# Mutations in a minibinder against a Companilactobacillus bacteriocin immunity protein

An arginine stood out in the target site on this bacteriocin immunity protein from Companilactobacillus, with polar amides on one side and a run of leucines and isoleucines on the other. All structures and binding effects described here were predicted by computation, not measured.

Target sequence: MSNEKKMAELAKINELLEKLNKSVSKDDMSVKSAIQATYNQINKPEKDTQKYKQVPEAVQDLNRKLQNMAVAKKYHFSEEQNKVLNQLQSSSRGSLLGGSIGIINGAVFH

Starting 82-residue minibinder: SDPFEQFLKRQVELLVKDTSQYFVIQTRINNLIDEYMAKQAAAAAAAGDDDDAEDEIDEILEYADYLAEELERYIDEVLAQQ

A model of the two together, with the target as the first chain:
């Protein structure tokens, strides 16, 4: 995947995280905290190429936390929030599959 | 008559018996899509040269996008029948 496509994916992920955060009440502190932790994990590195590498793990961790809250009936996700979360997982697939290929092959430079 | 798409639809039908929460169903289905696509991508990388693998990965991503959209519609449909 080209660097331009990677940066577009990263921008989309951050946009979706902000949209999700705005849709959640500040009183729902566990959900807010999970979203913030995801954003911080992705954006902690200084270089955008390193931020992109954080995306698959960060999004998977967010989905796991939010899934657990839904199953425990601690939070009900609205239709809008469901759409944003679906787009978030869809937008992260490029980095997820790219990372899997690199790890499985073990040798990045041929 | 796509076998994997039909498998996903059967999983939706089973999951609805356990929960009516859209996000729980959606996440389980998306995780199945991701797992299947990761296996397809690994097989493509193992079988071809780097150029062929990139083209196959792009096709896998397009198929995953199709499945995610179709299953989003199907989850809505099945939940509406409850």
């Amino acid at each position: 995947m080209s660097n331009e496509k990677k940066m577009a994916e990263l921008a989309k992920i951050n946009e979706l995280l902000e949209k999700l955060n705005k849709s959640v009440s500040k009183d729902d502190m566990s959900v807010k905290s999970a979203i913030q932790a995801t954003y911080n994990q992705i954006n902690k590195p200084e270089k955008d190429t390193q931020k992109y590498k954080q995306v698959p793990e960060a999004v998977q961790d967010l989905n796991r936390k939010l899934q657990n809250m839904a199953v425990a009936k601690k939070y009900h996700f609205s239709e809008e929030q469901n759409k944003v979360l679906n787009q978030l997982q869809s937008s992260s697939r490029g980095s997820l599959l790219g990372g899997s290929i690199g790890i499985i092959n073990g040798a990045v430079f041929h | 008559s796509d076998p994997f798409e039909q498998f996903l639809k059967r999983q939706v039908e089973l999951l609805v018996k356990d929960t009516s929460q859209y996000f729980v169903i959606q996440t389980r289905i998306n995780n199945l899509i991701d797992e299947y696509m990761a296996k397809q991508a690994a097989a493509a990388a193992a079988a071809g040269d780097d150029d062929d693998a990139e083209d196959e990965i792009d096709e896998i991503l397009e198929y995953a996008d199709y499945l995610a959209e179709e299953l989003e519609r199907y989850i809505d449909e099945v939940l509406a029948q409850q």

The binder faced this arginine, Arg93, and its neighbours with helices 2 and 3. Each candidate was made from and compared with the baseline, the best design up to that point.

## N31D+A38R+V78L

In binder helix 2, Asn31 hydrogen-bonded to target Gln89 and Ala38 grazed target Leu97; Val78 in helix 3 had no stable contact. Our model suggested that N31D+A38R+V78L severely hindered recognition of the target. Arg38 rested against target Leu97, but Asp31 lost the hydrogen bond and Leu78 remained unengaged. The lost bond may have contributed, although no mutation was tested alone.

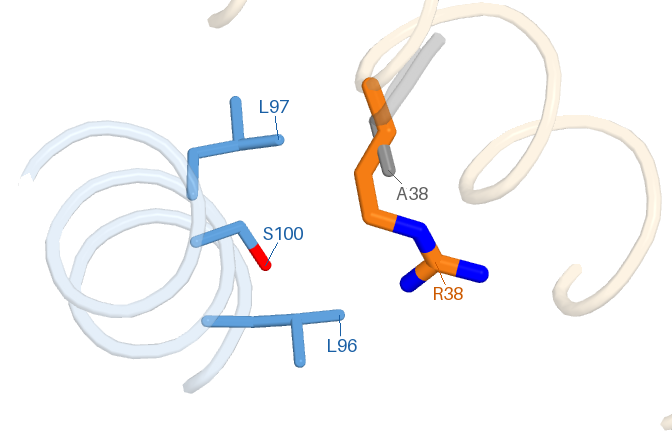
A38R beside target Leu96, Leu97 and Ser100, with the old side chain gray, the new one orange and target residues blue. Dashes in these pictures mark polar contacts in a single prediction; the text goes by what most predictions agree on, which may be fewer bonds.

## Y22K

Binder Tyr22, in helix 2, lay against target Asn82. Y22K was annotated as affinity-enhancing in the prediction and became the baseline. Lys22 kept that contact, and its positive charge may have suited the nearby target Glu79.

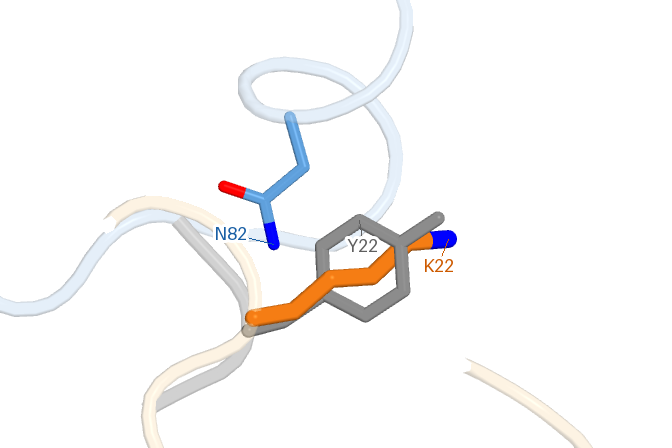
Y22K beside target Asn82.

## K39F

Binder Lys39, in helix 2, made no lasting contact with the target. By the model's reckoning, the K39F variant bound as well as the baseline, which was retained. Phe39 found no partner either, probably explaining the indifference.

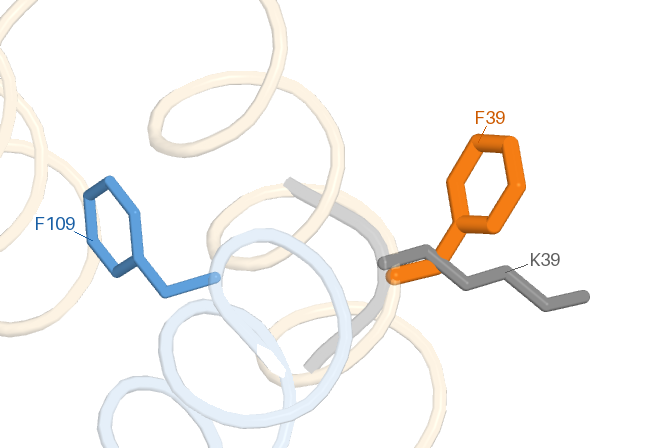
K39F shown with target Phe109.

## D65L

Binder Asp65, in helix 3, only brushed target Ser90 and Arg93. Following D65L, predicted binding was reduced. Leu65 made no stable contact, and removing the carboxylate may have cost an attraction to the arginine.

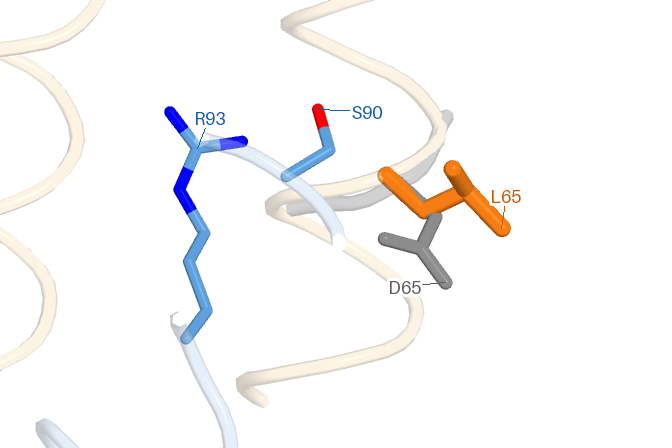
D65L with target Ser90 and Arg93.

## A42M

Binder Ala42, in helix 2, sat against target Ile104. Our model suggested that A42M had little effect on recognition, and it was not kept. Met42 touched the same residue, so its extra length apparently added nothing.

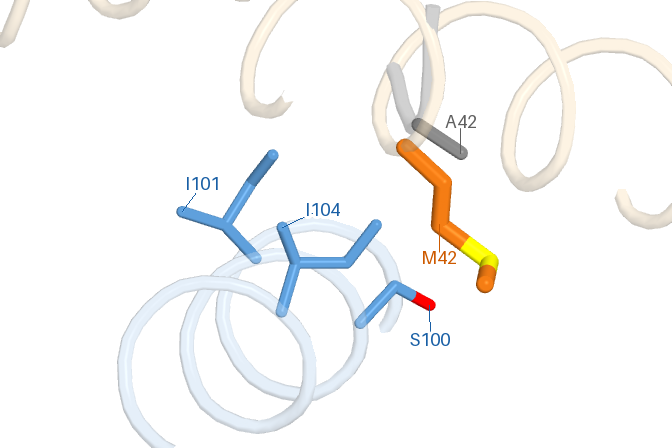
A42M with target Ser100, Ile101 and Ile104.

## I57E

Binder Ile57, in helix 3, made a hydrophobic contact with target Ile101. The computed annotation for I57E was strongly affinity-reducing. The variant could not be placed reliably on the target, plausibly because a charge was costly against this nonpolar patch.

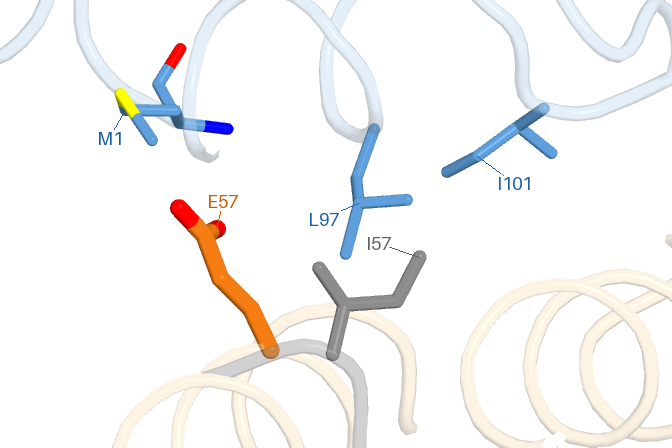
I57E laid onto the earlier design's pose, with target Met1, Leu97 and Ile101.

## F23I

Binder Phe23, in helix 2, nestled among target Leu66, Gln67, Phe77 and Leu85. The model rated the F23I variant a far weaker binder than the baseline. Ile23 lost target Gln67 but kept the other three. The smaller side chain may have filled the pocket less well in this baseline, though the contacts hardly explained so large a drop.

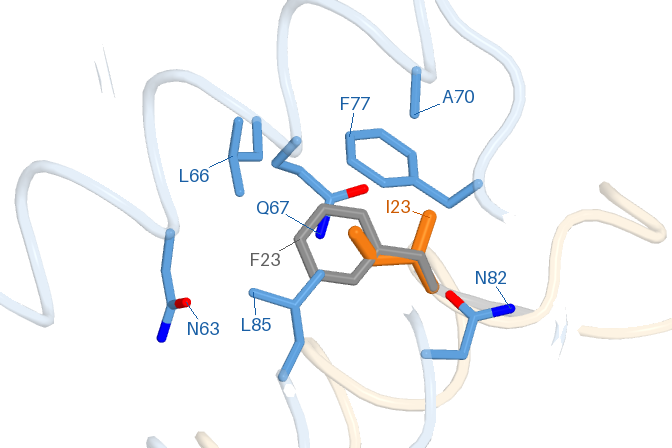
F23I among target Leu66, Gln67, Phe77 and Leu85.

## A38V

Binder Ala38 only just reached target Leu97 and Ile104. Following A38V, modelled binding was enhanced, and the mutation was carried forward. Val38 met target Leu96 and Ser100, while binder Met37 and Ala41 gained hydrophobic contacts. A little more nonpolar bulk probably improved the fit of helix 2.

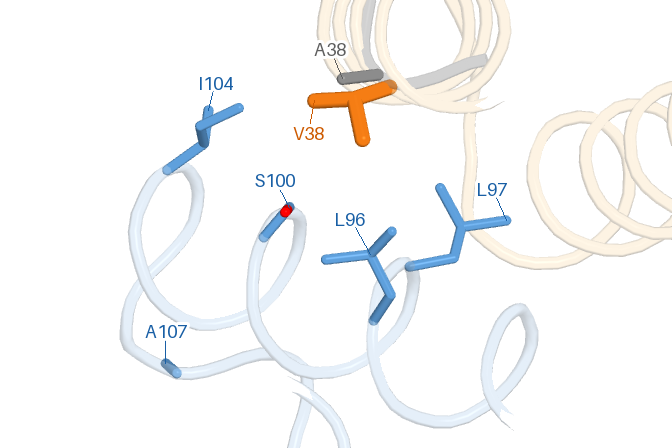
A38V with target Leu96, Leu97, Ser100 and Ile104.

## Q21H+F23D+Q26A

Binder Gln21, in a loop, and Gln26, in helix 2, hydrogen-bonded to the target backbone at Ala70 and Asn82, respectively; binder Phe23 occupied its pocket. Our model suggested that Q21H+F23D+Q26A greatly impaired recognition. No dependable binding pose emerged. A charge in the pocket and the loss of both amides were plausible but inseparable causes.

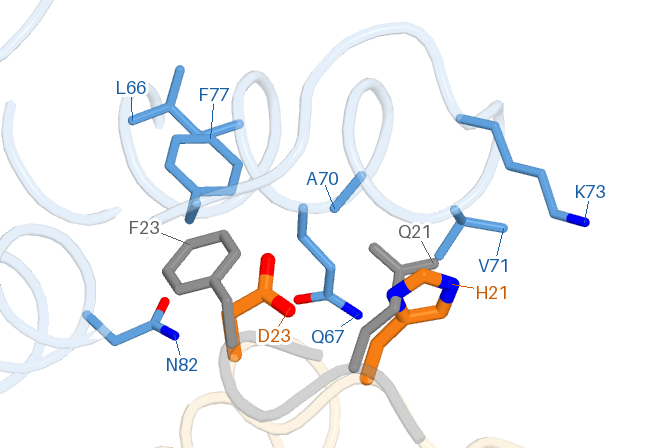
F23D and Q21H with target Leu66, Gln67, Ala70 and Phe77.

## A45V

Binder Ala45, in helix 2, touched target Ile101. A45V was annotated as about affinity-neutral in the prediction and was set aside. Val45 kept that contact, while binder Val38 lost target Leu96, so the added bulk seemed to offer no net gain.

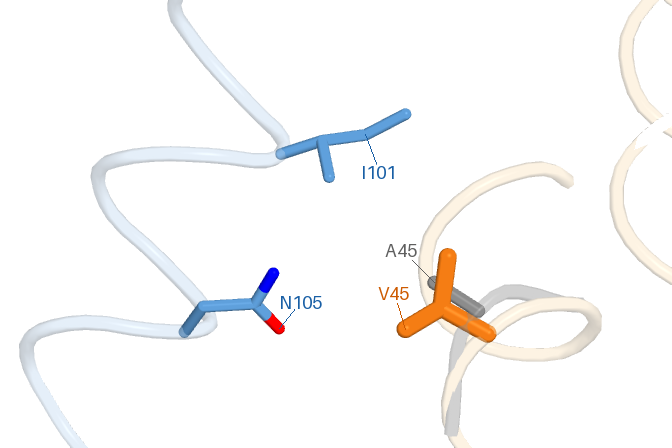
A45V with target Ile101 and Asn105.

## N30E

Binder Asn30, in helix 2, hydrogen-bonded to target Asn86 and Arg93 and lay against Gln89. By the model's reckoning, the N30E variant bound much more weakly than the baseline. Glu30 kept the Gln89 contact and formed a salt bridge with Arg93, but both it and binder Glu72 lost their hydrogen bonds to target Asn86. The ion pair apparently could not replace the network around the shorter amide.

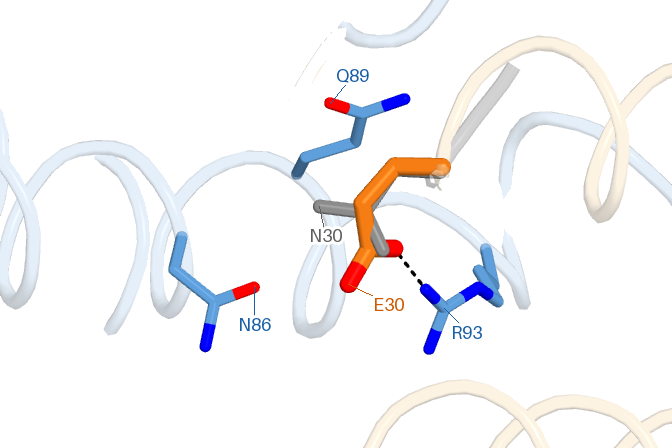
N30E with target Asn86, Gln89 and Arg93.

## V24K+M37Y+I57L

Binder Val24 touched target Val71 and made a backbone hydrogen bond to Gln67. Binder Met37 contacted target Arg93, Leu96 and Leu97, and binder Ile57 met target Leu97 and Ile101. Following V24K+M37Y+I57L, predicted binding fell sharply. The pose became uncertain, perhaps because three hydrophobic contact points changed together; none could be singled out.

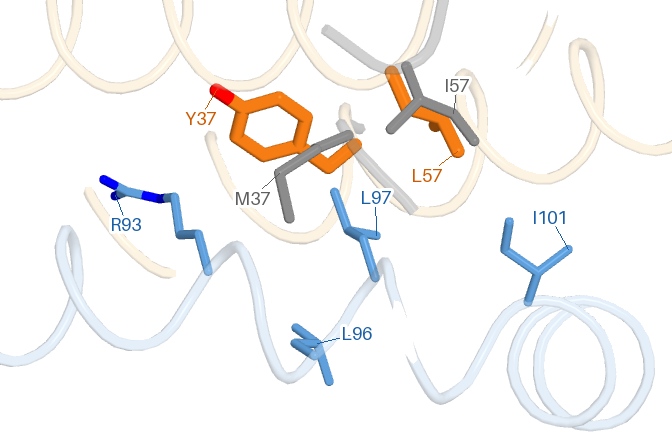
M37Y and I57L with target Arg93, Leu96, Leu97 and Ile101.

## D34G+L61F+D65N

Binder Asp34 (helix 2) and Asp65 both formed salt bridges with target Arg93, and the former also engaged target Gln89 and Leu96. Binder Leu61 (helix 3) lay against target Arg93 and Leu97. Our model suggested that D34G+L61F+D65N hindered recognition. Gly34 merely grazed target Leu96, Phe61 added target Gly94, and Asn65 hydrogen-bonded to the arginine. Losing both salt bridges was a possible cause, though the mutations were not separated.

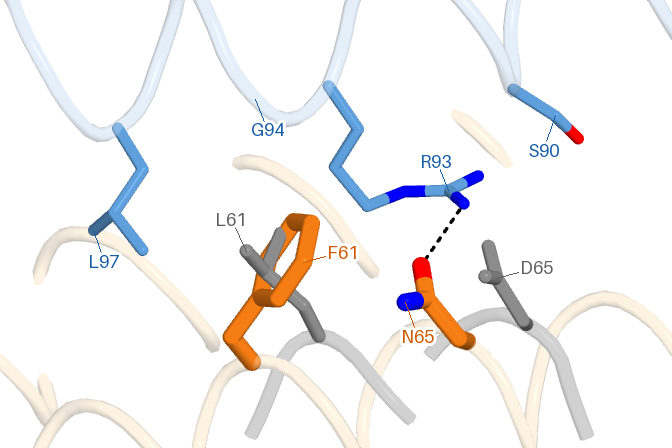
L61F and D65N with target Ser90, Arg93, Gly94 and Leu97.

## F23S

Binder Phe23 still contacted target Leu66, Gln67, Phe77 and Leu85. The computed annotation for F23S was affinity-reducing. Ser23 reached only Phe77, presumably leaving much of the pocket empty.

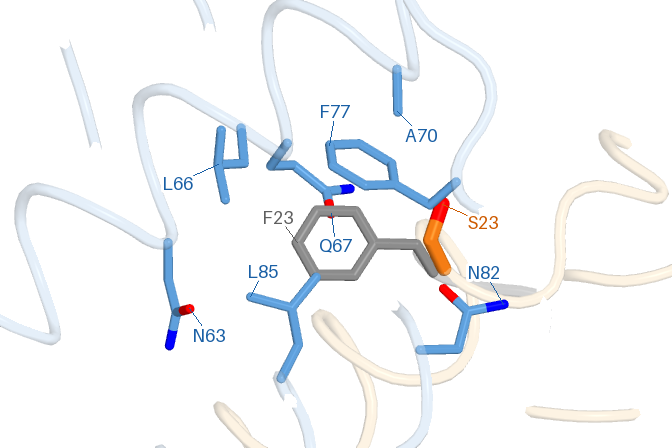
F23S among target Leu66, Gln67, Phe77 and Leu85.

## Q26L

Binder Gln26 touched target Asn82 and Asn86, hydrogen-bonding to the backbone of the former. The model judged the Q26L variant about as good a binder as the baseline, which stood. Leu26 kept only Asn86, but new backbone hydrogen bonds from binder Asn30 and Ala68 may have compensated.

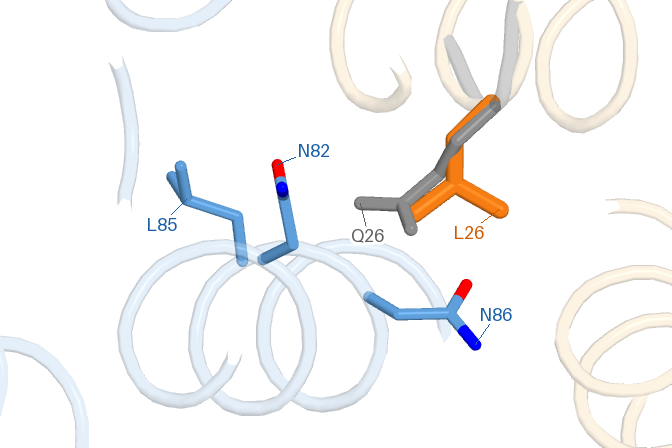
Q26L with target Asn82, Leu85 and Asn86.

## T27V+A68V+E72Q

Binder Thr27, in helix 2, rested on target Gln67. In binder helix 3, Ala68 skimmed target Asn86, Ser90 and Arg93, while Glu72 formed a salt bridge with target Lys83 and a hydrogen bond to Asn86. Following T27V+A68V+E72Q, predicted binding was enhanced, and all three entered the baseline. Val27 additionally reached target Asn63, Val68 stayed peripheral, and Gln72 gave up the salt bridge but both bonded to and packed against target Asn86. Better packing may have been responsible, without any one mutation earning the credit.

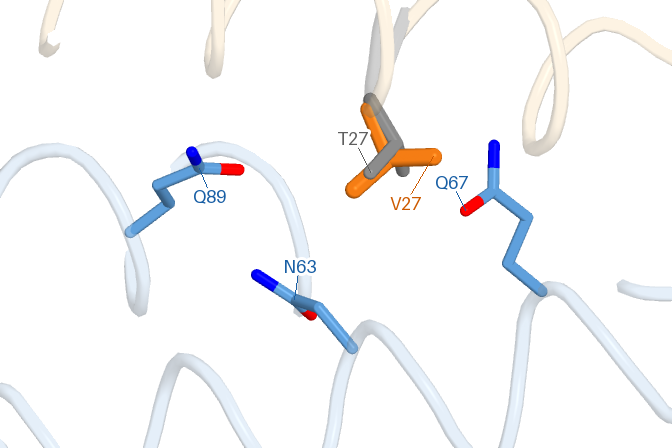
T27V with target Asn63, Gln67 and Gln89.

## L61D

Binder Leu61 covered target Arg93, Gly94 and Leu97. Our model suggested that L61D left recognition essentially unchanged, and leucine was retained. Asp61 formed a salt bridge with the arginine, which perhaps offset the lost hydrophobic contacts.

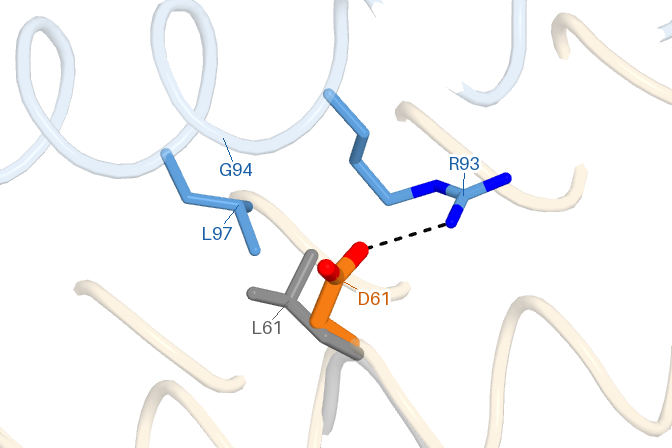
L61D with target Arg93, Gly94 and Leu97.

## F23I on the later baseline

Binder Phe23 again started among target Leu66, Gln67, Phe77 and Leu85. This time F23I was annotated as roughly affinity-neutral in the prediction, and it was not adopted. Ile23 touched only Phe77 and Leu85, while binder Val24 regained its backbone hydrogen bond to target Gln67. The intervening mutations may have lessened reliance on the aromatic ring.

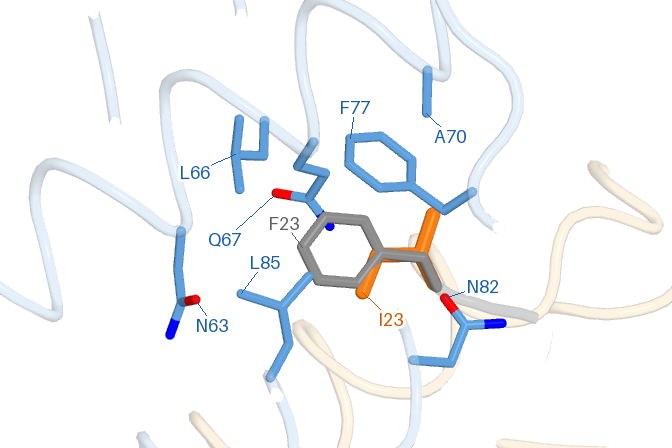
F23I on the later baseline, with target Leu66, Gln67, Phe77 and Leu85.

## Y22K+T27V+A38V+A68V+E72Q

The best design combined these five mutations. It was predicted to bind far better than the starting design, with a confidently modelled interface in which binder Lys22 formed a salt bridge with target Glu79.

Final sequence: SDPFEQFLKRQVELLVKDTSQKFVIQVRINNLIDEYMVKQAAAAAAAGDDDDAEDEIDEILEYADYLVEELQRYIDEVLAQQ

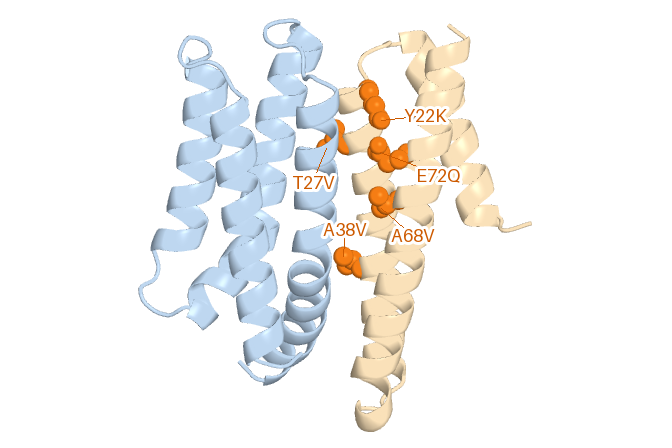
The final complex, with the target pale blue, the binder pale orange and side chains that differ from the start as orange spheres.

The predictions favored a polar centre between two hydrophobic regions. At one end, binder Phe23 filled the pocket lined by target Leu66, Phe77 and Leu85, with Lys22 and Val27 nearby; serine at position 23 was unfavorable, and isoleucine was tolerated only on the later baseline. At the other end, the target patch of Leu96, Leu97 and Ile101 suited aliphatic side chains, notably binder Val38 and Ile57. In the centre, the favored design placed amides at binder positions 30, 31 and 72 against target Asn86 and Gln89, and aspartates at 34 and 65 against target Arg93.

Negative charge depended on placement: the predictions tolerated aspartate at binder position 61 but argued strongly against glutamate at 30 or 57. They also disfavored leucine at 65, and gave no reward for the larger nonpolar residues tried at 39, 42 and 45.